Researcher: The target is the HPt domain-containing protein from Ruegeria profundi: MADLPLDADIFDTLQDTMGEGFVEDLVNTFLEEAPGLIKEMKAAMVVGDADKFRRGAHSLKSNANVFGATDLAKQARQLELGGLNSDNGPQIEALEDRYAEASAALIEWRDG

The starting antibody Fv is: VH: DVKLQESGGGSVKLGGSLKLSCVVSGFRFRYFDLSWVRQTPEKRLELVAVIKAGRSRTYYPDNVKGRFTISRDNAENTLYLQMSSLKSEDTALYYCARLNPVSRSLDYWGQGTSVTVSS VL: DIQLTQSPASLAVSLGQRATISCRASQSVSSSIYSGMHWYQHKPGQPPKLLIKYTAFLASGVPARFSGSGSGTDFTLNIHPVEEEDTATYYCQHSRGSLITFGGGTKLEIK

Folding the sequences together gives this model.
Amino acid sequence: MADLPLDADIFDTLQDTMGEGFVEDLVNTFLEEAPGLIKEMKAAMVVGDADKFRRGAHSLKSNANVFGATDLAKQARQLELGGLNSDNGPQIEALEDRYAEASAALIEWRDG
Amino acid sequence: DVKLQESGGGSVKLGGSLKLSCVVSGFRFRYFDLSWVRQTPEKRLELVAVIKAGRSRTYYPDNVKGRFTISRDNAENTLYLQMSSLKSEDTALYYCARLNPVSRSLDYWGQGTSVTVSS
Amino acid sequence: DIQLTQSPASLAVSLGQRATISCRASQSVSSSIYSGMHWYQHKPGQPPKLLIKYTAFLASGVPARFSGSGSGTDFTLNIHPVEEEDTATYYCQHSRGSLITFGGGTKLEIK
Repeated sequence: MADLPLDADIFDTLQDTMGEGFVEDLVNTFLEEAPGLIKEMKAAMVVGDADKFRRGAHSLKSNANVFGATDLAKQARQLELGGLNSDNGPQIEALEDRYAEASAALIEWRDG
Repeated sequence: DVKLQESGGGSVKLGGSLKLSCVVSGFRFRYFDLSWVRQTPEKRLELVAVIKAGRSRTYYPDNVKGRFTISRDNAENTLYLQMSSLKSEDTALYYCARLNPVSRSLDYWGQGTSVTVSS
Repeated sequence: DIQLTQSPASLAVSLGQRATISCRASQSVSSSIYSGMHWYQHKPGQPPKLLIKYTAFLASGVPARFSGSGSGTDFTLNIHPVEEEDTATYYCQHSRGSLITFGGGTKLEIK
């Protein structure tokens, strides 16, 4: 049994509203930029930059919601709301896993 | 908890074949890139193969290309390595490992399965 | 292809002292947000364990006595203070796409 990384209603509505070509452009931009947001959050953790950490989490949350990547958005929201704290290491690792799931599903859609 | 468990190792003669398996639990297997890495008797770590999520594209270094095939069964959460035309330099402890999508580090490893190639 | 050269090949350090392990890349390691030097600890009878990613970022559960640094072609792993349980072989690793390259390993022993 597998939970789906993208909410089908949200993702299908995005396609119906914006068109498949535009959604492909959004997916390509997301795949190119999202790993950088995660790395920037990690860098902010190292230097203690709480605002940069929160902004990276907010951006990732907002982008994930566009595609219906709700598990990824939920993890990013947890980081945005919680800010810098002693649990950030495991939280970032979970975020990376949710990103892998969402990105793989988006790639399957784009290339299929 | 994440678990990767290799099996299928053993002794095989030069030119022979062997198929390794790695059963995975604790993460959504279908969505992650996976790899085989081996440790030689000289304690060197070497990439053997990578299989990507999604389209299951593969990568092989030159020394195994054409002889080894990495594959995956997403329904059974199992990674495979088919080895053929085995050489003495293929003697090693073979690990399966998960590739982190952001850092491209190997964040989870199995216990390894031993392959000995003898004349 | 990037080659990674670790030094020394083996190192014996007194309990409580500092261990320093070097990894030199044959080409400059990209400053890409996905690159940098990763480090693994491999104890006999156990799988390799990721210690450090992106040159300096500690993996979850790794003690603060481990640290990494470097840029360009020169990278280091430091262990201070060294503990009995740190007896292991340490490997550096870099990824460029699907090309995953390891250093030759450094065996650390506690005197």

Where does it sit?

Modeller: On a largely helical, acidic surface. With each chain numbered sequentially, the heavy chain covers target Glu96 to Asp111, while the light chain reaches target Lys39, Lys42, Met45 and Glu93. The structures, and every verdict on binding, are computed rather than measured. Each design is compared with the parent sequence, the best so far.

Researcher: True or false: light Ser32→Gly/Phe57→Glu would cost some binding.

Modeller: True, a large loss is predicted. Ser32 only grazes target Lys39, but Phe57 lies against target Lys42 and Met45. Glutamate may suit that greasy patch poorly, and glycine may loosen its loop. No reliable pose emerges to separate these possibilities.

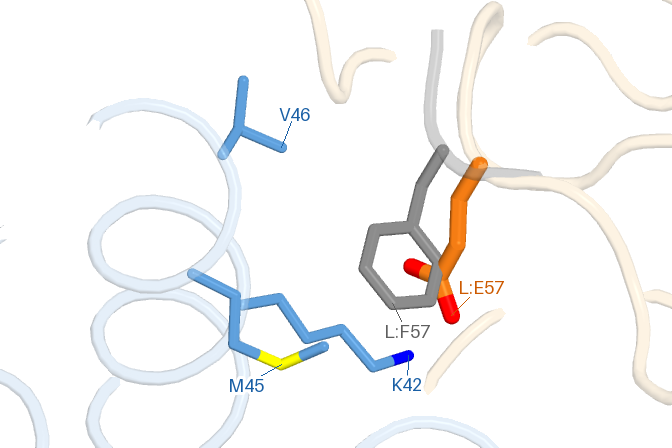
Light Phe57→Glu beside target Lys42, Met45 and Val46, with the old side chain gray, the new orange and target residues blue. Here and below, any dashes link polar atoms that lie close in one sampled model; the discussion ignores those that don't recur across predictions.

Researcher: Is heavy Ala53→Leu with light Ser35→His a gain or a loss?

Modeller: Seemingly a large loss, by prediction. Ala53 just brushes target Ala104, and Ser35 does the same at target Lys39. Larger side chains might crowd these spots, but the variant's placement is uncertain.

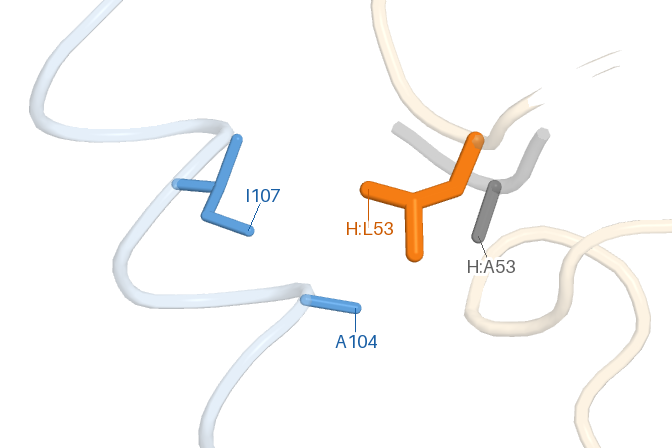
Heavy Ala53→Leu near target Ala104 and Ile107.

Researcher: Would it bind better or worse after heavy Pro101→Leu with light Ser60→Arg?

Modeller: Much worse, the model suggests. Pro101 rests on target Ala100, possibly leaving little room for leucine, and Ser60 hydrogen-bonds to target Glu93. Arginine might seem suited to that acid, but the pair yields no dependable pose.

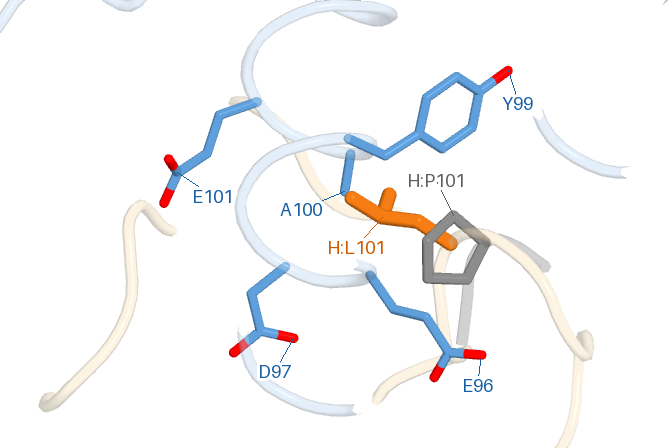
Heavy Pro101→Leu, laid onto the parent's pose, near target Glu96, Tyr99 and Ala100.

Researcher: I'm considering ordering heavy Arg30→Leu/Arg55→Asp. How does it compare with the parent sequence?

Modeller: Predicted binding drops sharply, with no convincing pose. Arg30 forms a salt bridge with target Glu108, and Arg55 hydrogen-bonds to the backbone of target Asp111. Removing two positive charges and adding a negative one plausibly clashes with this acidic region.

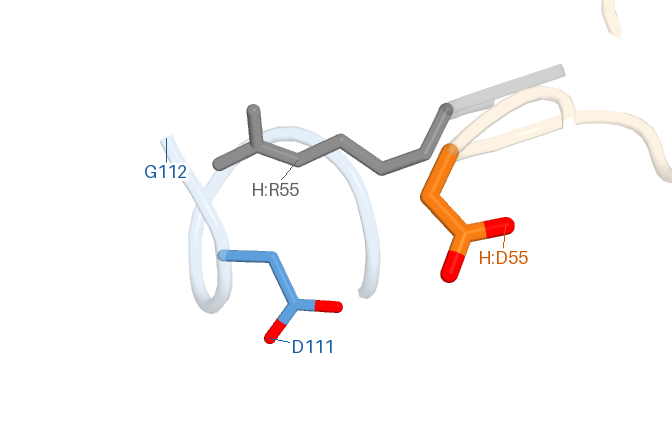
Heavy Arg55→Asp, laid onto the parent's pose, near target Asp111 and Gly112.

Researcher: True or false: light Phe57→Ile would weaken binding.

Modeller: True, it is predicted to weaken, and the pose becomes uncertain. Isoleucine is still hydrophobic, so I infer that target Lys42 and Met45 favor the broad, flat ring over a branched side chain.

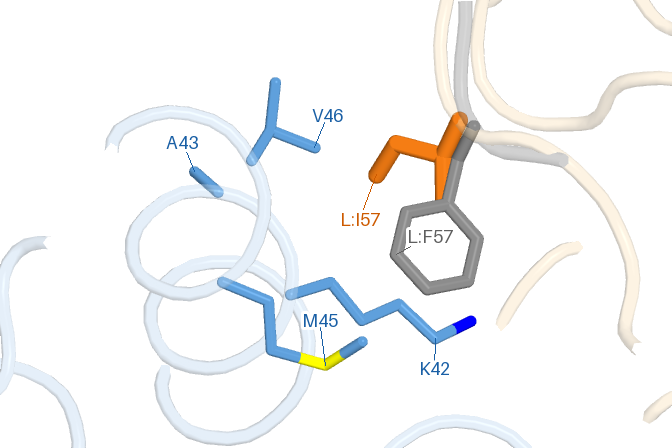
Light Phe57→Ile beside target Lys42, Met45 and Val46.

Researcher: Gain or loss for heavy Pro101→Ala with light Tyr34→Leu?

Modeller: A predicted gain, so this becomes the parent sequence. Ala101 keeps the contact with target Ala100, Leu34 keeps that with target Pro35, and light Phe57 now also reaches target Val46. Smaller side chains may let the surfaces settle together, though neither substitution can take the credit alone.

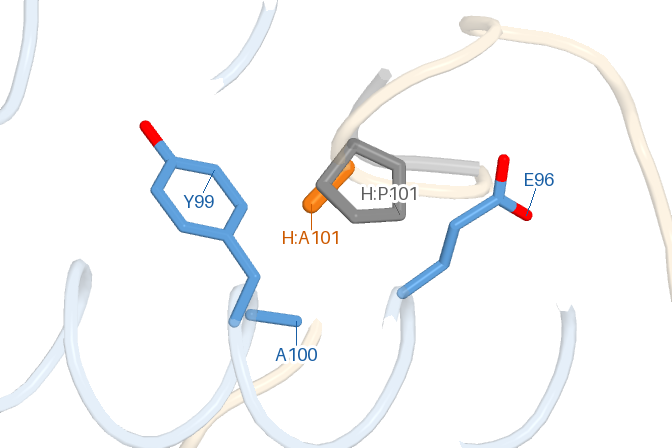
Heavy Pro101→Ala near target Glu96, Tyr99 and Ala100.

Researcher: Better or worse after light Ser31→Trp/Tyr54→Arg?

Modeller: Far worse in the prediction, without a trustworthy pose. Ser31 has no lasting target contact, while Tyr54 leans on target Lys42. Arginine could repel that lysine, but the bulky tryptophan may be responsible too.

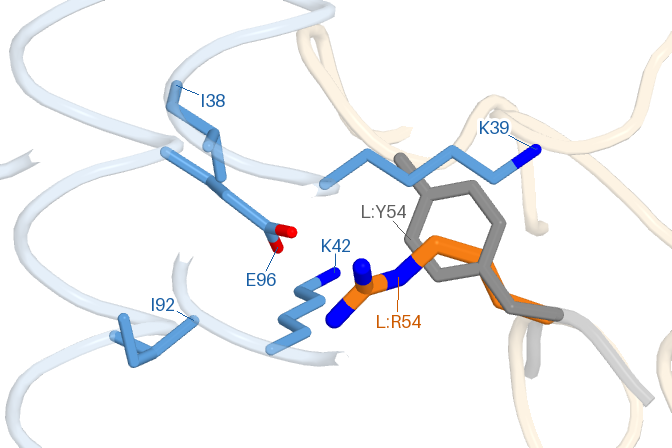
Light Tyr54→Arg, laid onto the parent's pose, near target Lys39, Lys42 and Glu96.

Researcher: If I order light Ile33→Tyr, should I expect better or worse binding?

Modeller: Neither, it is computed to be about the same, and the parent sequence stays. The side chain trades target Lys39 for Ala43, and heavy Arg55 picks up packing against target Asp111. The exchange appears even.

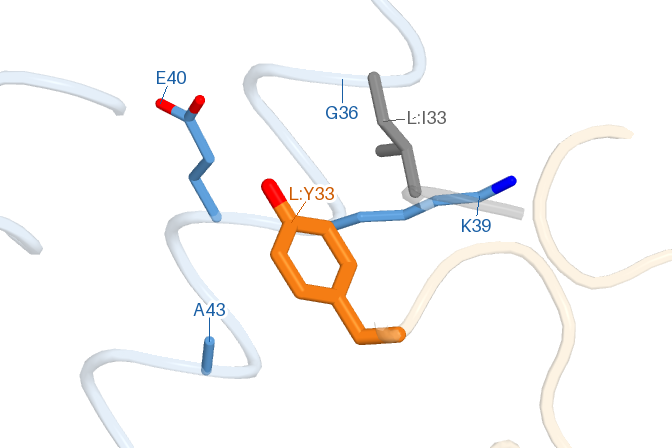
Light Ile33→Tyr, with the old binder laid onto the new pose, near target Lys39 and Ala43.

Researcher: True or false: heavy Tyr31→Ser with light Ser60→Tyr would cost binding.

Modeller: True, the predicted loss is large and the pose unresolved. Tyr31 spans target Pro5, Glu101, Ala104 and Ala105, a surface serine is too small to cover. Tyrosine at light 60 might also disturb the backbone hydrogen bond to target Glu93.

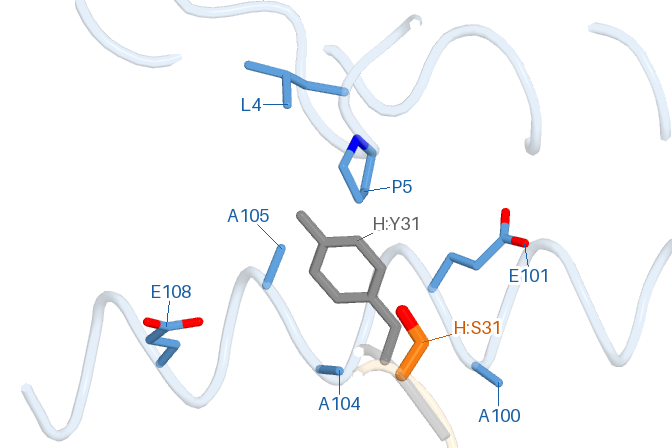
Heavy Tyr31→Ser near target Pro5, Glu101, Ala104 and Ala105.

Researcher: Is heavy Val102→Ile a gain or a loss?

Modeller: A wash in the model, so it isn't kept. Isoleucine retains valine's contacts with target Ile38, Glu96 and Tyr99 and adds Pro35 and Lys39. Heavy Arg55 meets target Asp111, and light Tyr54 gains a hydrogen bond to target Glu96, but light Lys53 loses its salt bridge there. These changes may cancel.

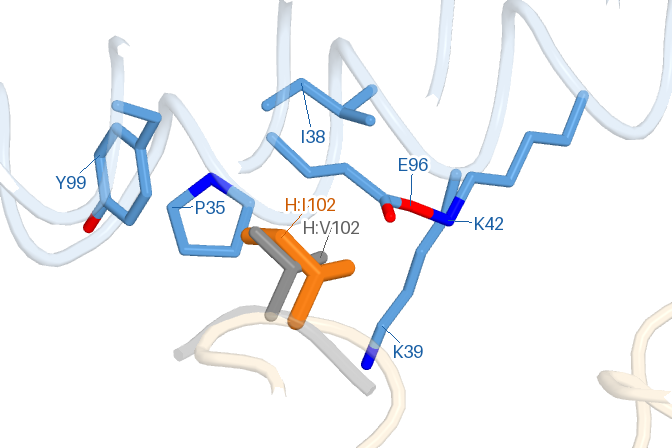
Heavy Val102→Ile among target Pro35, Ile38, Lys39, Glu96 and Tyr99.

Researcher: Would binding be better or worse after heavy Tyr31→Pro/Ala101→Gln?

Modeller: Predicted to be much worse, with no settled placement. Proline removes the ring lying across target Pro5 and Ala104 and constrains the loop. Glutamine brings a longer, polar side chain to the spot facing target Ala100. Either could be the cause.

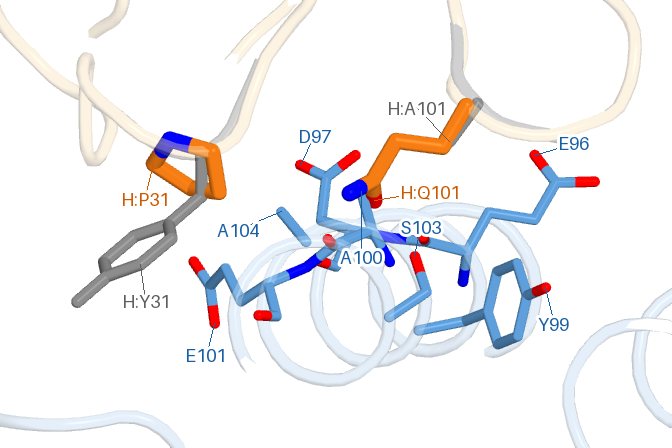
Heavy Tyr31→Pro/Ala101→Gln, laid onto the parent's pose, near target Ala100, Glu101 and Ala104.

Researcher: I'm weighing an order for heavy Arg55→Ser with light Ile33→Tyr. Better or worse?

Modeller: Better; predicted binding improves, and both enter the parent sequence. Arg55 has no persistent contact in the outgoing parent, whereas serine lightly touches target Ile107 and Asp111. Tyr33 makes no stable contact, and light Leu34 takes over at target Lys39. Since Ile33→Tyr alone is neutral, the serine or the combination probably matters, though these contacts hardly explain why.

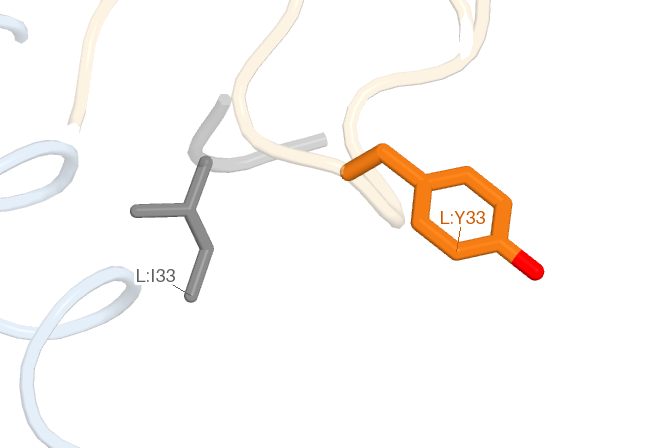
Light Ile33→Tyr, with the old binder laid onto the new pose and no target residue close enough to draw.

Researcher: True or false: light Ser31→Trp alone would reduce binding.

Modeller: True, and by a wide predicted margin. Neither side chain holds a target contact, and light Tyr54 even gains a hydrogen bond to target Glu96, so the contacts don't explain it. The earlier Ser31→Trp/Tyr54→Arg loss therefore can't be pinned on arginine.

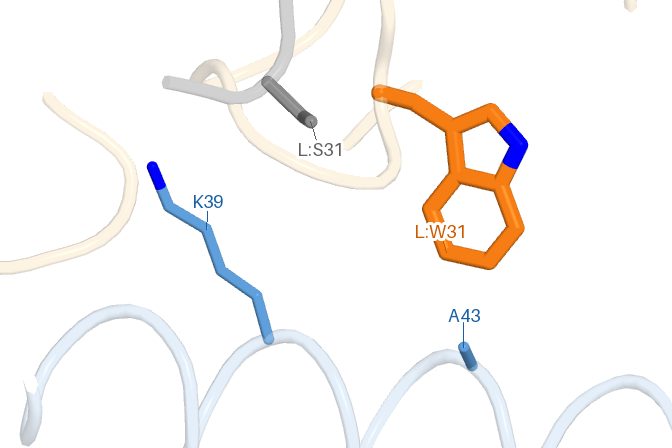
Light Ser31→Trp, with the old binder laid onto the new pose, near target Lys39 and Ala43.

Researcher: Gain or loss for heavy Gly54→Ile with light Ser60→Ile?

Modeller: A large computed loss. Heavy Ile54 packs against target Ala104 and Ile107, which glycine only skims. Light Ile60 meets target Gly89, Pro90 and Glu93, but the backbone hydrogen bond to Glu93 disappears. The added packing may not repay that bond, or the heavy loop may need glycine's flexibility.

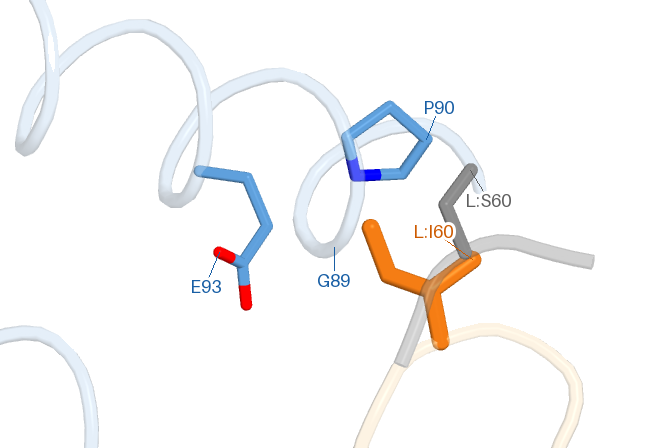
Light Ser60→Ile near target Gly89, Pro90 and Glu93.

Researcher: Better or worse after light Tyr54→Asp?

Modeller: Far better, as predicted here, and it is carried forward. Where tyrosine merely rests on target Lys42, aspartate forms a salt bridge, which apparently outweighs sitting near the like-charged target Glu96. Light Tyr33 gains contact with target Gly36 and light Phe57 with target Ile92, while light Leu34 leaves target Lys39.

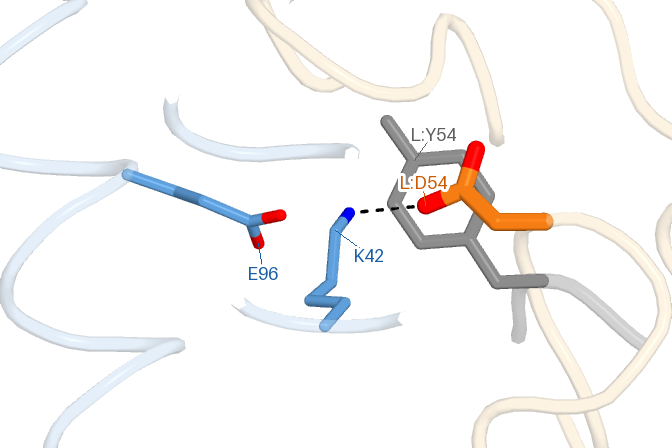
Light Tyr54→Asp near target Lys42 and Glu96.

Researcher: Which design is best overall?

Modeller: That one, combining heavy Arg55→Ser/Pro101→Ala with light Ile33→Tyr/Tyr34→Leu/Tyr54→Asp. Its interface is modelled with confidence, and it is predicted to bind far better than the start.

Its sequence is: VH: DVKLQESGGGSVKLGGSLKLSCVVSGFRFRYFDLSWVRQTPEKRLELVAVIKAGSSRTYYPDNVKGRFTISRDNAENTLYLQMSSLKSEDTALYYCARLNAVSRSLDYWGQGTSVTVSS VL: DIQLTQSPASLAVSLGQRATISCRASQSVSSSYLSGMHWYQHKPGQPPKLLIKDTAFLASGVPARFSGSGSGTDFTLNIHPVEEEDTATYYCQHSRGSLITFGGGTKLEIK

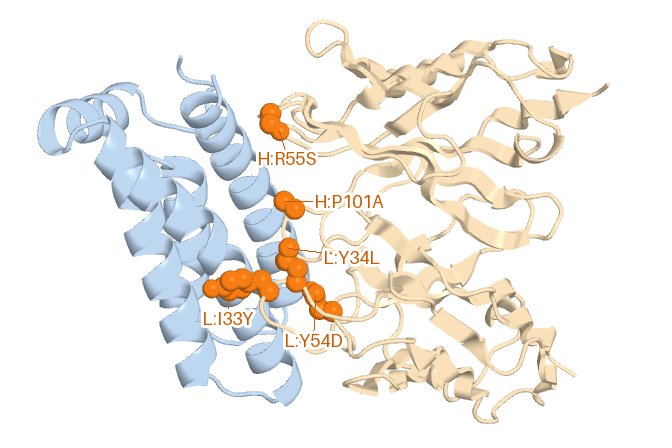
The final complex, with the target pale blue, the binder pale orange and side chains that differ from the start as orange spheres.

Researcher: So what does this target want from a binder?

Modeller: The predictions favor charges matched to local partners. Light Asp54 facing target Lys42 is the clearest single gain. On the acidic side, heavy Arg28, Arg30 and Arg98 pair with target Glu101, Glu108 and Asp97, and light Lys53 with target Glu93 and Glu96, though none is tested alone.

They also favor rings at light 57, over target Lys42 and Met45, and probably at heavy 31, over target Pro5 and Ala104, with heavy Phe32 packing nearby. Heavy 102 accepts valine or isoleucine against target Ile38 and Tyr99. Small residues seem to suit heavy 101, facing target Ala100, and light 60, whose backbone bonds to target Glu93.

They argue against tryptophan at light 31 and isoleucine at light 57. More tentatively, because the evidence comes from paired substitutions, they discourage extra bulk at heavy 53, 54 and 101 or light 35 and 60, and making the heavy loops more acidic near target Glu108 and Asp111.